Student: The target is a MarR family DNA-binding transcriptional regulator from Microbacterium, with this sequence: MSAERNPSAPTADDARDAALARVHGGLSVVARRGATRNRSTGTLSHVDQTLLRMLADHPGARVVDIAEYFGFNRSTASRQTAALLEAGLIEEVPADAARASRRGQPLQLSRRGRDLLAAQAGAMRDVTDRRMADWTTAEVERFAEVLERYNSGPEA

The starting design is a 68-residue minibinder: MTLQEQLDAEFRSVARQLRNPELRRQLEEAYRDASNVIEREGGPPAVDSLDLFKAIAEQLAEKDARLQ

In silico complex, binder last:
Amino acid sequence: MSAERNPSAPTADDARDAALARVHGGLSVVARRGATRNRSTGTLSHVDQTLLRMLADHPGARVVDIAEYFGFNRSTASRQTAALLEAGLIEEVPADAARASRRGQPLQLSRRGRDLLAAQAGAMRDVTDRRMADWTTAEVERFAEVLERYNSGPEA
Amino acid sequence: MTLQEQLDAEFRSVARQLRNPELRRQLEEAYRDASNVIEREGGPPAVDSLDLFKAIAEQLAEKDARLQ
């Protein structure tokens, strides 16, 4: 936007550049607010959320399965899993001892882990509802449409 | 930015901040793992690995700051 090439006069390209700068600024604010909310309202770190979501979709996964899913070495998966177990966010599935001894203990979300993950998702929905509470239906619909178009565009 | 470029940028940014050698080693380990996935895979698996790397990097930066 603030090019120093001294164009002869403002052009349609200048208006477009200014609008893009406004979009960039707005996206940055949304990202910062989301990160701040996660730190201040939940006990779930970004790592915890990522792992809990994977386990929610794959109950019974073992450390080796988590490592394979993300493509990380087993020691990394083990450290993160141990932290989640210690925090009480996941638990071992009651399983056949023979199965457990061969591949390690199967894991699932604890009730506390499920509740925290769901509460964080609900809190995020509630923020959107409050921020847009005085928007008309048409405004909400248009915003949703342009966001969908933006998010489905090509990545750089 | 490609996924590898995003990974490299995140790695450089966080590695610059880490003072604790063990936390830096863990970051380097995670970086190699994510880089290998991105090289072998496209699409969702590579995106998931990049996301986990970013989350681990954030975690390590927070731990490092507390240890000061």
């Amino acid at each position: 936007m603030s090019a120093e090439r001294n164009p002869s006069a403002p052009t349609a390209d200048d208006a477009r550049d200014a609008a893009l700068a406004r979009v960039h600024g707005g996206l940055s604010v949304v990202a910062r607010r989301g990160a701040t909310r996660n730190r201040s309202t939940g006990t779930l770190s970004h790592v915890d959320q990522t792992l809990l979501r994977m386990l929610a979709d794959h109950p019974g996964a073992r450390v080796v399965d988590i490592a394979e899913y993300f493509g990380f070495n087993r020691s990394t998966a083990s450290r993160q899993t141990a932290a989640l177990l210690e925090a009480g966010l996941i638990e071992e599935v009651p399983a056949d001892a023979a199965r457990a001894s061969r591949r390690g203990q199967p894991l699932q979300l604890s009730r506390r882990g499920r509740d925290l993950l769901a509460a964080q998702a609900g809190a995020m929905r509630d923020v959107t509802d409050r921020r847009m509470a005085d928007w008309t239906t048409a405004e909400v619909e248009r915003f949703a449409e342009v966001l969908e178009r933006y998010n489905s565009g090509p990545e750089a | 930015m490609t996924l590898q470029e995003q990974l490299d940028a995140e790695f450089r940014s966080v590695a610059r901040q880490l003072r604790n050698p063990e936390l830096r080693r863990q970051l380097e380990e995670a970086y190699r793992d994510a880089s290998n996935v991105i090289e072998r895979e496209g699409g969702p698996p590579a995106v998931d690995s990049l996301d986990l790397f970013k989350a681990i990097a954030e975690q390590l930066a927070e731990k490092d700051a507390r240890l000061q």

How does it sit?

Tutor: Its second and third helices face the target. Binder A30, A34, L52 and I56 surround target F72, a loop residue, while binder E29 and D33 hydrogen-bond to target N73. Every structure and effect here is computed rather than measured, with outcomes judged from the predicted interface.

Student: The first step is E58R, in binder helix 3, where the glutamate grazes target H46. What is the expected affinity change?

Tutor: A large decrease, with no reliable placement of the binder. So faint a contact doesn't explain the loss. The starting design remains the current lead.

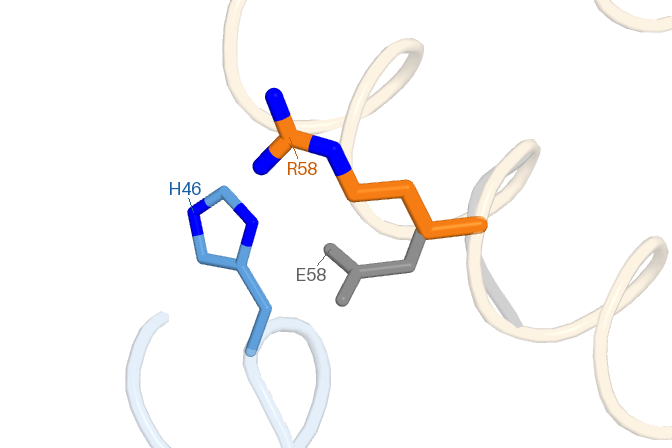
Binder E58R is overlaid on the earlier pose near target H46, with the old side chain gray, the new one orange and target residues blue. In every panel, a dashed line is a polar contact in that particular model; only those that persist from model to model count as bonds in the text.

Student: Binder A34, in helix 2, rests on target F72, and binder E58 brushes target H46. Is A34K with E58I a stronger binder than the current lead?

Tutor: No, it is predicted to be far weaker, and its pose is uncertain. Lysine may crowd the aromatic ring, but either replacement could be responsible.

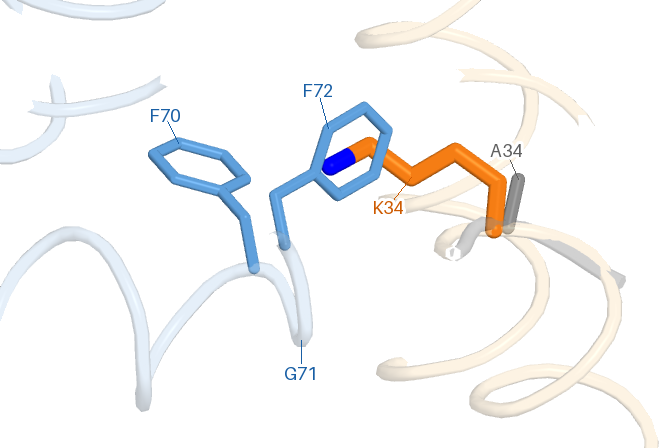
Binder A34K is overlaid on the earlier pose beside target F70, G71 and F72.

Student: Binder E29, in helix 2, lies against target N73, hydrogen-bonds to it and forms a salt bridge with target R79. Is E29P an upgrade?

Tutor: No, a severe predicted downgrade, without a dependable pose. Proline cannot supply those polar interactions and probably distorts the helix, since it lacks a backbone amide hydrogen.

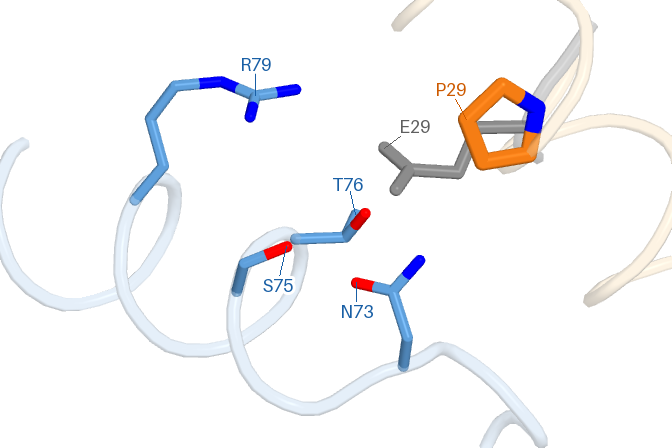
Binder E29P is shown with target N73, S75, T76 and R79.

Student: Binder Q26, in helix 2, leans on target R79, and binder D48, in helix 3, on target F70. Should Q26R with D48Y be considered a gain-of-binding variant?

Tutor: No, it is expected to lose binding heavily, and no clear pose emerges. Arginine might repel target R79, or tyrosine might fit poorly; the pair doesn't separate these.

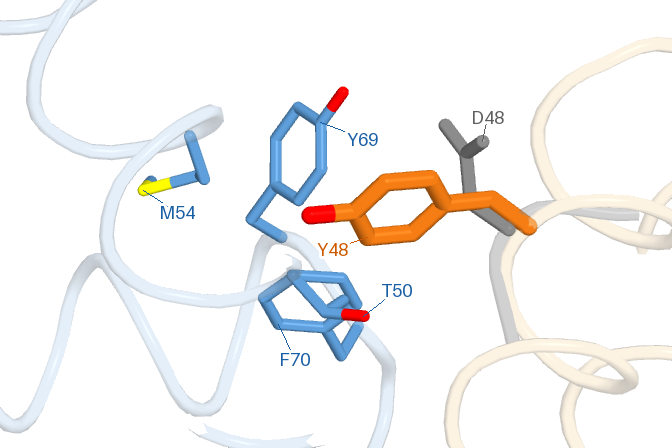
Binder D48Y is overlaid on the earlier pose near target Y69 and F70.

Student: In binder helix 3, S49 hydrogen-bonds to the backbone of target F70 and I56 contacts target F72. Does S49N with I56P push affinity up or down?

Tutor: Far down in the prediction, which cannot place the binder reliably. A proline within the helix is a plausible cause, though asparagine could also spoil serine's short-range hydrogen bond.

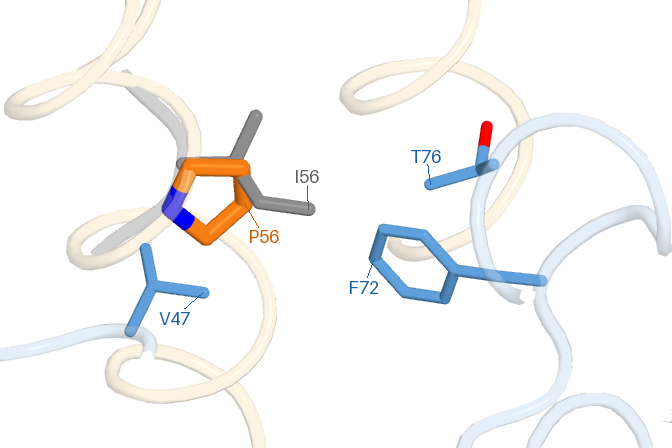
Binder I56P is overlaid on the earlier pose near target V47, F72 and T76.

Student: Binder P45, in helix 3, has no consistent target contact, and binder E58 grazes target H46. My colleague thinks P45K with E58L binds more poorly. Is that true?

Tutor: No, it is predicted to bind more strongly and becomes the current lead. The lysine hydrogen-bonds to the backbone of target E68, while the leucine makes no lasting contact. The new bond may help, though this step tests neither replacement alone.

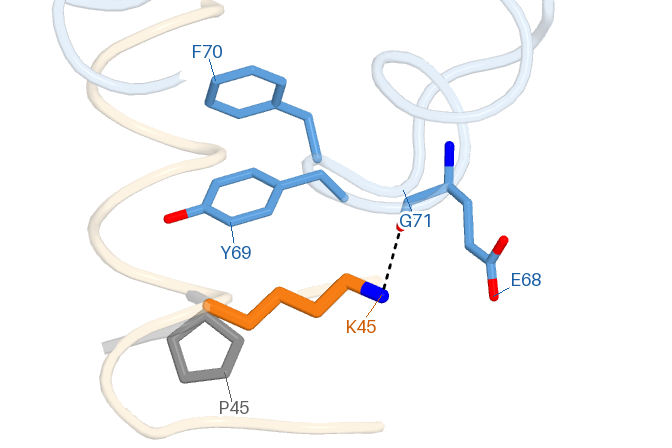
Binder P45K is shown near target E68 and Y69, with the old binder overlaid on the new pose.

Student: Binder K45 now has that backbone bond, and binder I56 touches target F72 and Q80. What affinity change is expected for K45R with I56F?

Tutor: A decrease. Arginine bonds to the backbones of target E68 and Y69, phenylalanine meets target T76, R79 and Q80, and binder L52's backbone bonds to target Q80. Losing isoleucine's contact with target F72 may outweigh these additions, but the replacements are confounded.

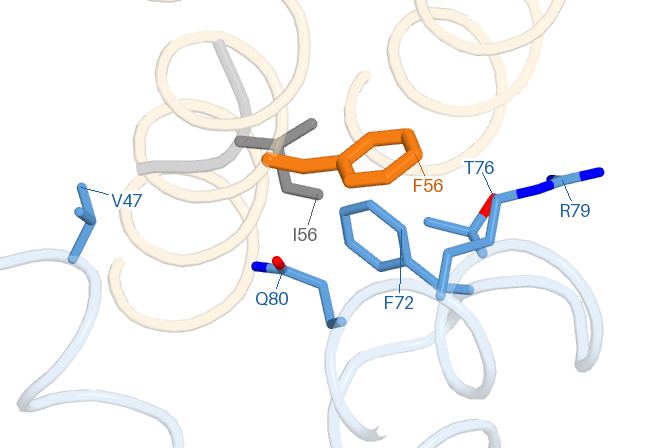
Binder I56F is shown with target F72, T76, R79 and Q80.

Student: In helix 3, binder V47 has no regular target partner, while binder D48 hydrogen-bonds to target Y69 and rests on F70. Does V47E with D48R bind more strongly than the current lead?

Tutor: Yes, it is modelled as stronger, and both replacements carry forward. Arginine lies against target Y69 and F70 and bonds to the Y69 backbone; glutamate finds no steady partner. Binder K45 gains a salt bridge with target E68, while binder I56 leaves target Q80. Arginine's long chain may suit this aromatic patch, though the credit belongs to the pair.

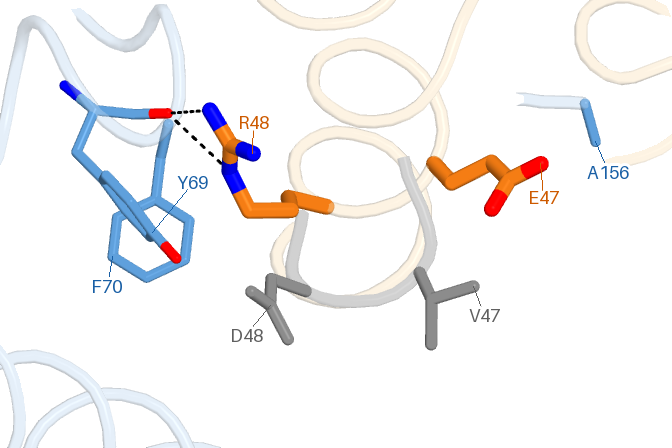
Binder D48R and V47E are shown with target Y69, F70 and A156.

Student: Binder L52, in helix 3, sits against target F70 and F72. Is L52F an upgrade?

Tutor: No, more of a predicted sidegrade, so the current lead stays. The ring keeps those partners and adds target V47, T50 and L51, but binder R48 loses target F70. The gains and the loss may cancel.

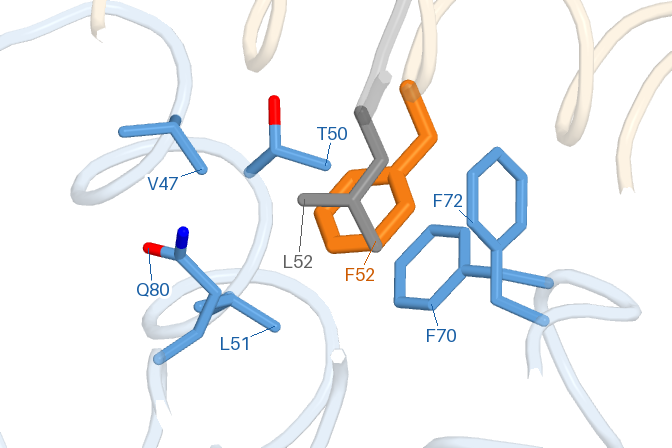
Binder L52F is shown with target V47, T50, L51, F70 and F72.

Student: Binder A30, in helix 2, nestles against target F72. Does A30Y count as a gain-of-binding variant?

Tutor: No, computed binding falls sharply. Tyrosine touches target F72 and T76 and hydrogen-bonds to R79, and binder R25 no longer sits near that like charge. However, binder E29 loses its packing against target N73. The bulky ring probably disturbs how the helix sits.

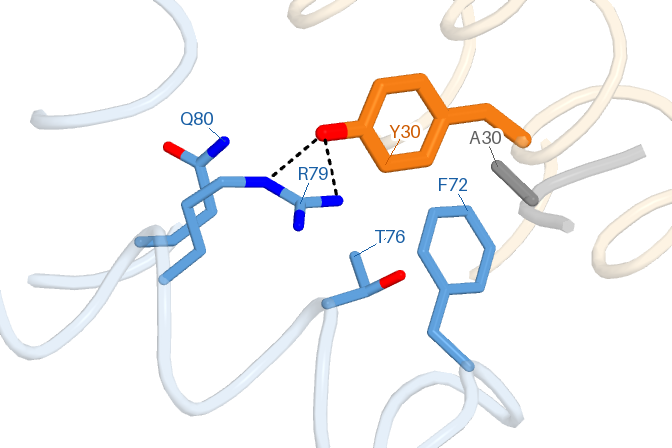
Binder A30Y is shown with target F72, T76 and R79.

Student: Binder D33, in helix 2, touches target F72 and bonds to N73's side chain and backbone. Binder R48 engages target Y69 and F70. Which way does D33H with R48F push affinity?

Tutor: Steeply down, the prediction says, with no trustworthy pose. Histidine may not reproduce aspartate's hydrogen bonds, and phenylalanine's side chain makes none, so either could contribute.

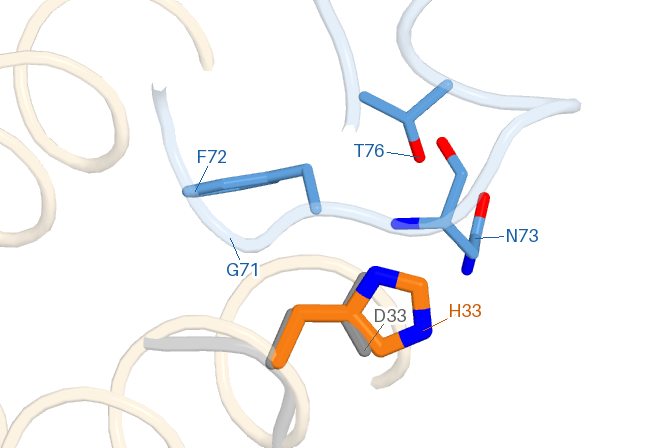
Binder D33H is overlaid on the earlier pose beside target F72 and N73.

Student: Binder A30 meets target F72, and binder R48 meets target Y69 and F70. Is my colleague right to expect poorer binding from A30R with R48K?

Tutor: Yes, predicted binding is much poorer and the pose unresolved. Crowding at binder position 30 would fit the tyrosine result, although the lysine's share is unknown.

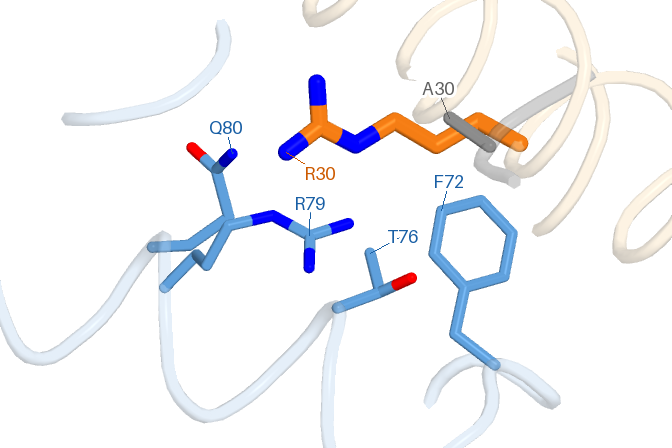
Binder A30R is shown with target F72, T76 and R79.

Student: In helix 3, binder S49 bonds to target F70's backbone, while binder Q59 touches target V47 and hydrogen-bonds to target Q80. What affinity change is expected for S49I with Q59H?

Tutor: A large decrease, and the binder's position becomes unclear. Isoleucine removes serine's hydroxyl, and histidine may not match glutamine's reach. Either could cost a hydrogen bond.

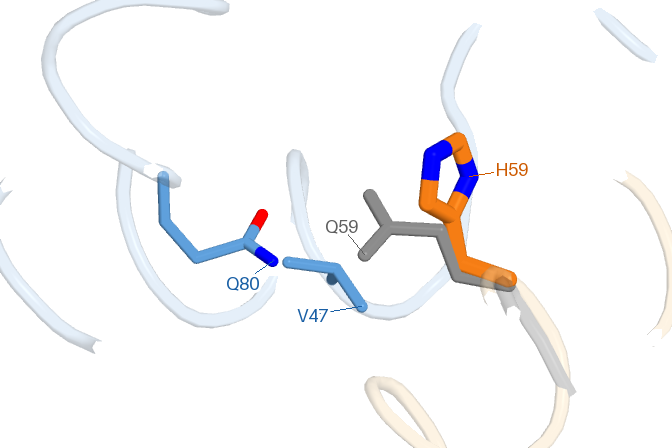
Binder Q59H is overlaid on the earlier pose near target V47 and Q80.

Student: Binder L52 covers target F70 and F72, and binder Q59 reaches target V47 and Q80. Is L52A with Q59L stronger than the current lead?

Tutor: No, far weaker as modelled, with no convincing pose. Alanine probably leaves a gap beside the rings, and leucine cannot make glutamine's hydrogen bond. Their separate costs are unknown.

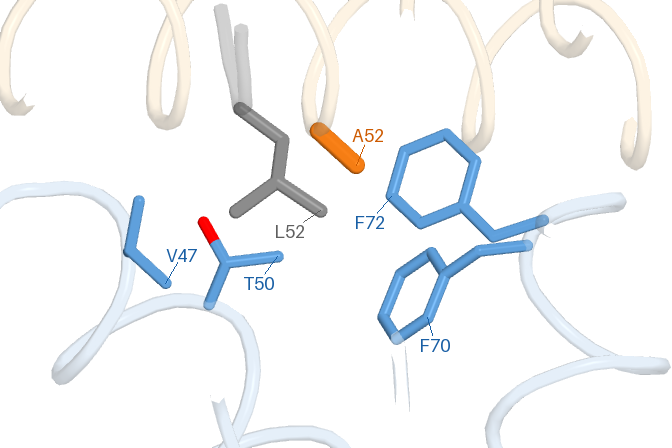
Binder L52A is shown with target V47, T50, F70 and F72.

Student: Binder K45 has both a backbone hydrogen bond and a salt bridge to target E68. Is K45L an upgrade?

Tutor: No, a predicted downgrade. Leucine settles against target F70 instead, which apparently doesn't compensate for lysine's polar interactions.

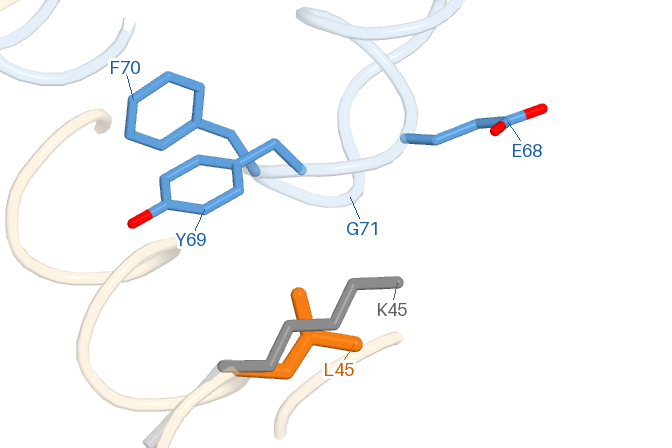
Binder K45L is shown with target E68, Y69 and F70.

Student: In helix 2, binder R25 sits near the similarly charged target R79, while binder E29 pairs with that arginine and bonds to target N73. Should R25H with E29R be considered a gain of binding?

Tutor: No, it is expected to lose binding. Histidine makes no consistent contact, and the new arginine bonds to target S75 but lies near R79. Trading a salt bridge for repulsion is a plausible cost, though neither replacement is isolated.

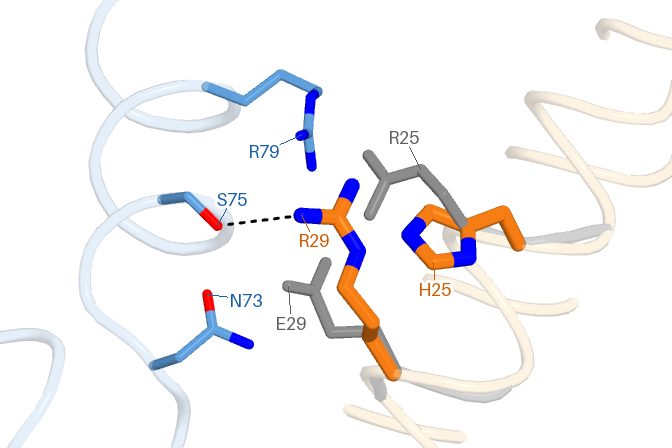
Binder E29R and R25H are shown with target N73, S75 and R79, with the old binder overlaid on the new pose.

Student: Binder L58 has no stable target contact. In your opinion, does L58E, restoring the starting residue, push affinity up or down?

Tutor: Up, by prediction, making this the current lead. Glutamate only skims target H46, so contacts don't explain the gain. A charged side chain may suit a possibly exposed position, though the arginine result suggests the sign matters.

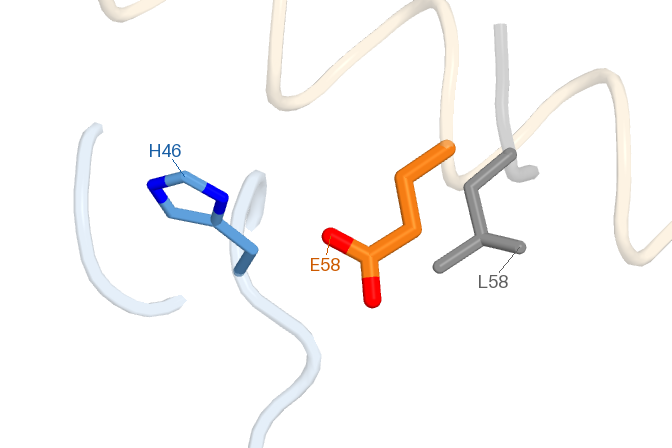
Binder L58E is shown beside target H46.

Student: Binder A55, in helix 3, rests on target H46 and V47. My colleague thinks A55S binds more poorly than the current lead. Do you agree?

Tutor: Yes, the prediction sides with your colleague. Serine keeps target V47 and bonds to target D48, but loses H46. Binder Q26 gains a bond to target R79 and binder I56 touches target Q80, while binder A34 and Q59 lose target F72 and V47, respectively. The hydroxyl may shift a close nonpolar fit.

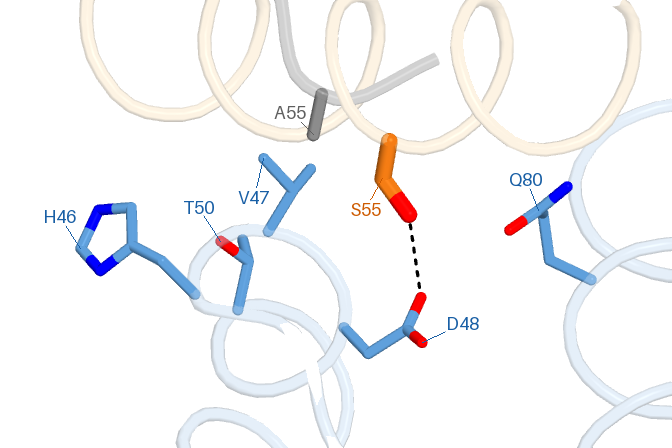
Binder A55S is shown with target H46, V47 and D48.

Student: Binder F53, in helix 3, only brushes target F72, and binder A55 meets target H46 and V47. What affinity change is expected for F53W with A55S?

Tutor: A decrease. Tryptophan still just grazes target F72, and serine touches target V47 and bonds to its backbone, again losing H46. Binder E47 nears the like charge of target E155, and binder I56 reaches target Q80. Tryptophan apparently doesn't offset serine's cost.

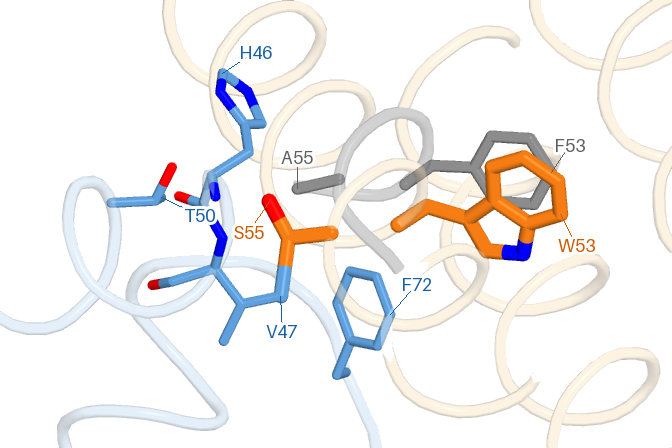
Binder A55S and F53W are shown with target H46, V47 and F72.

Student: Which design ranks highest overall?

Tutor: The one carrying P45K, V47E and D48R, with E58 restored. It is predicted to bind far better than the start, with a confidently modelled interface: MTLQEQLDAEFRSVARQLRNPELRRQLEEAYRDASNVIEREGGPKAERSLDLFKAIAEQLAEKDARLQ

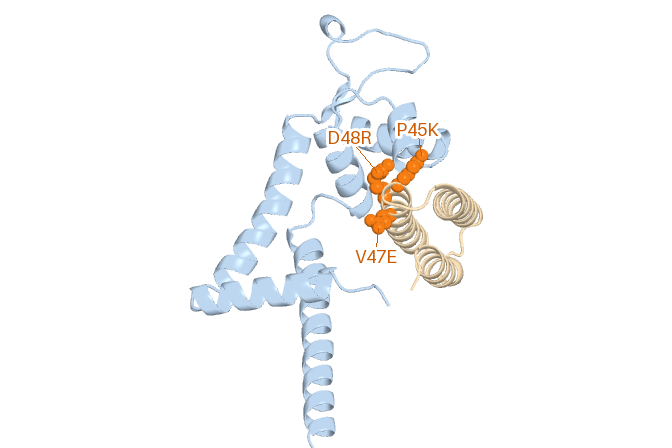
The final complex shows the target in pale blue and the binder in pale orange, with side chains that differ from the start as orange spheres.

Student: What does this target want from a binder?

Tutor: The predictions favor a snug nonpolar surface around target F70 and F72: small binder residues at 30 and 34, leucine or phenylalanine at 52, and isoleucine at 56. Binder A55 suits target H46 and V47.

Around that patch, they favor acidic binder E29 and D33 at target N73, with E29 also pairing with target R79. Basic binder K45 and R48 reach the backbones of target E68 and Y69, binder S49 bonds to target F70's backbone, and binder Q59 to target Q80. Glutamate is preferred at binder 58 despite little contact. Support for binder positions 33, 34, 47, 48, 49, 56 and 59 is less certain, since they change only in pairs.

The predictions argue against proline within the contacting helices, bulk at binder 30, serine at 55, leucine at 45, and arginine at 58 or probably 29. Added contacts don't necessarily improve predicted binding when they displace existing ones.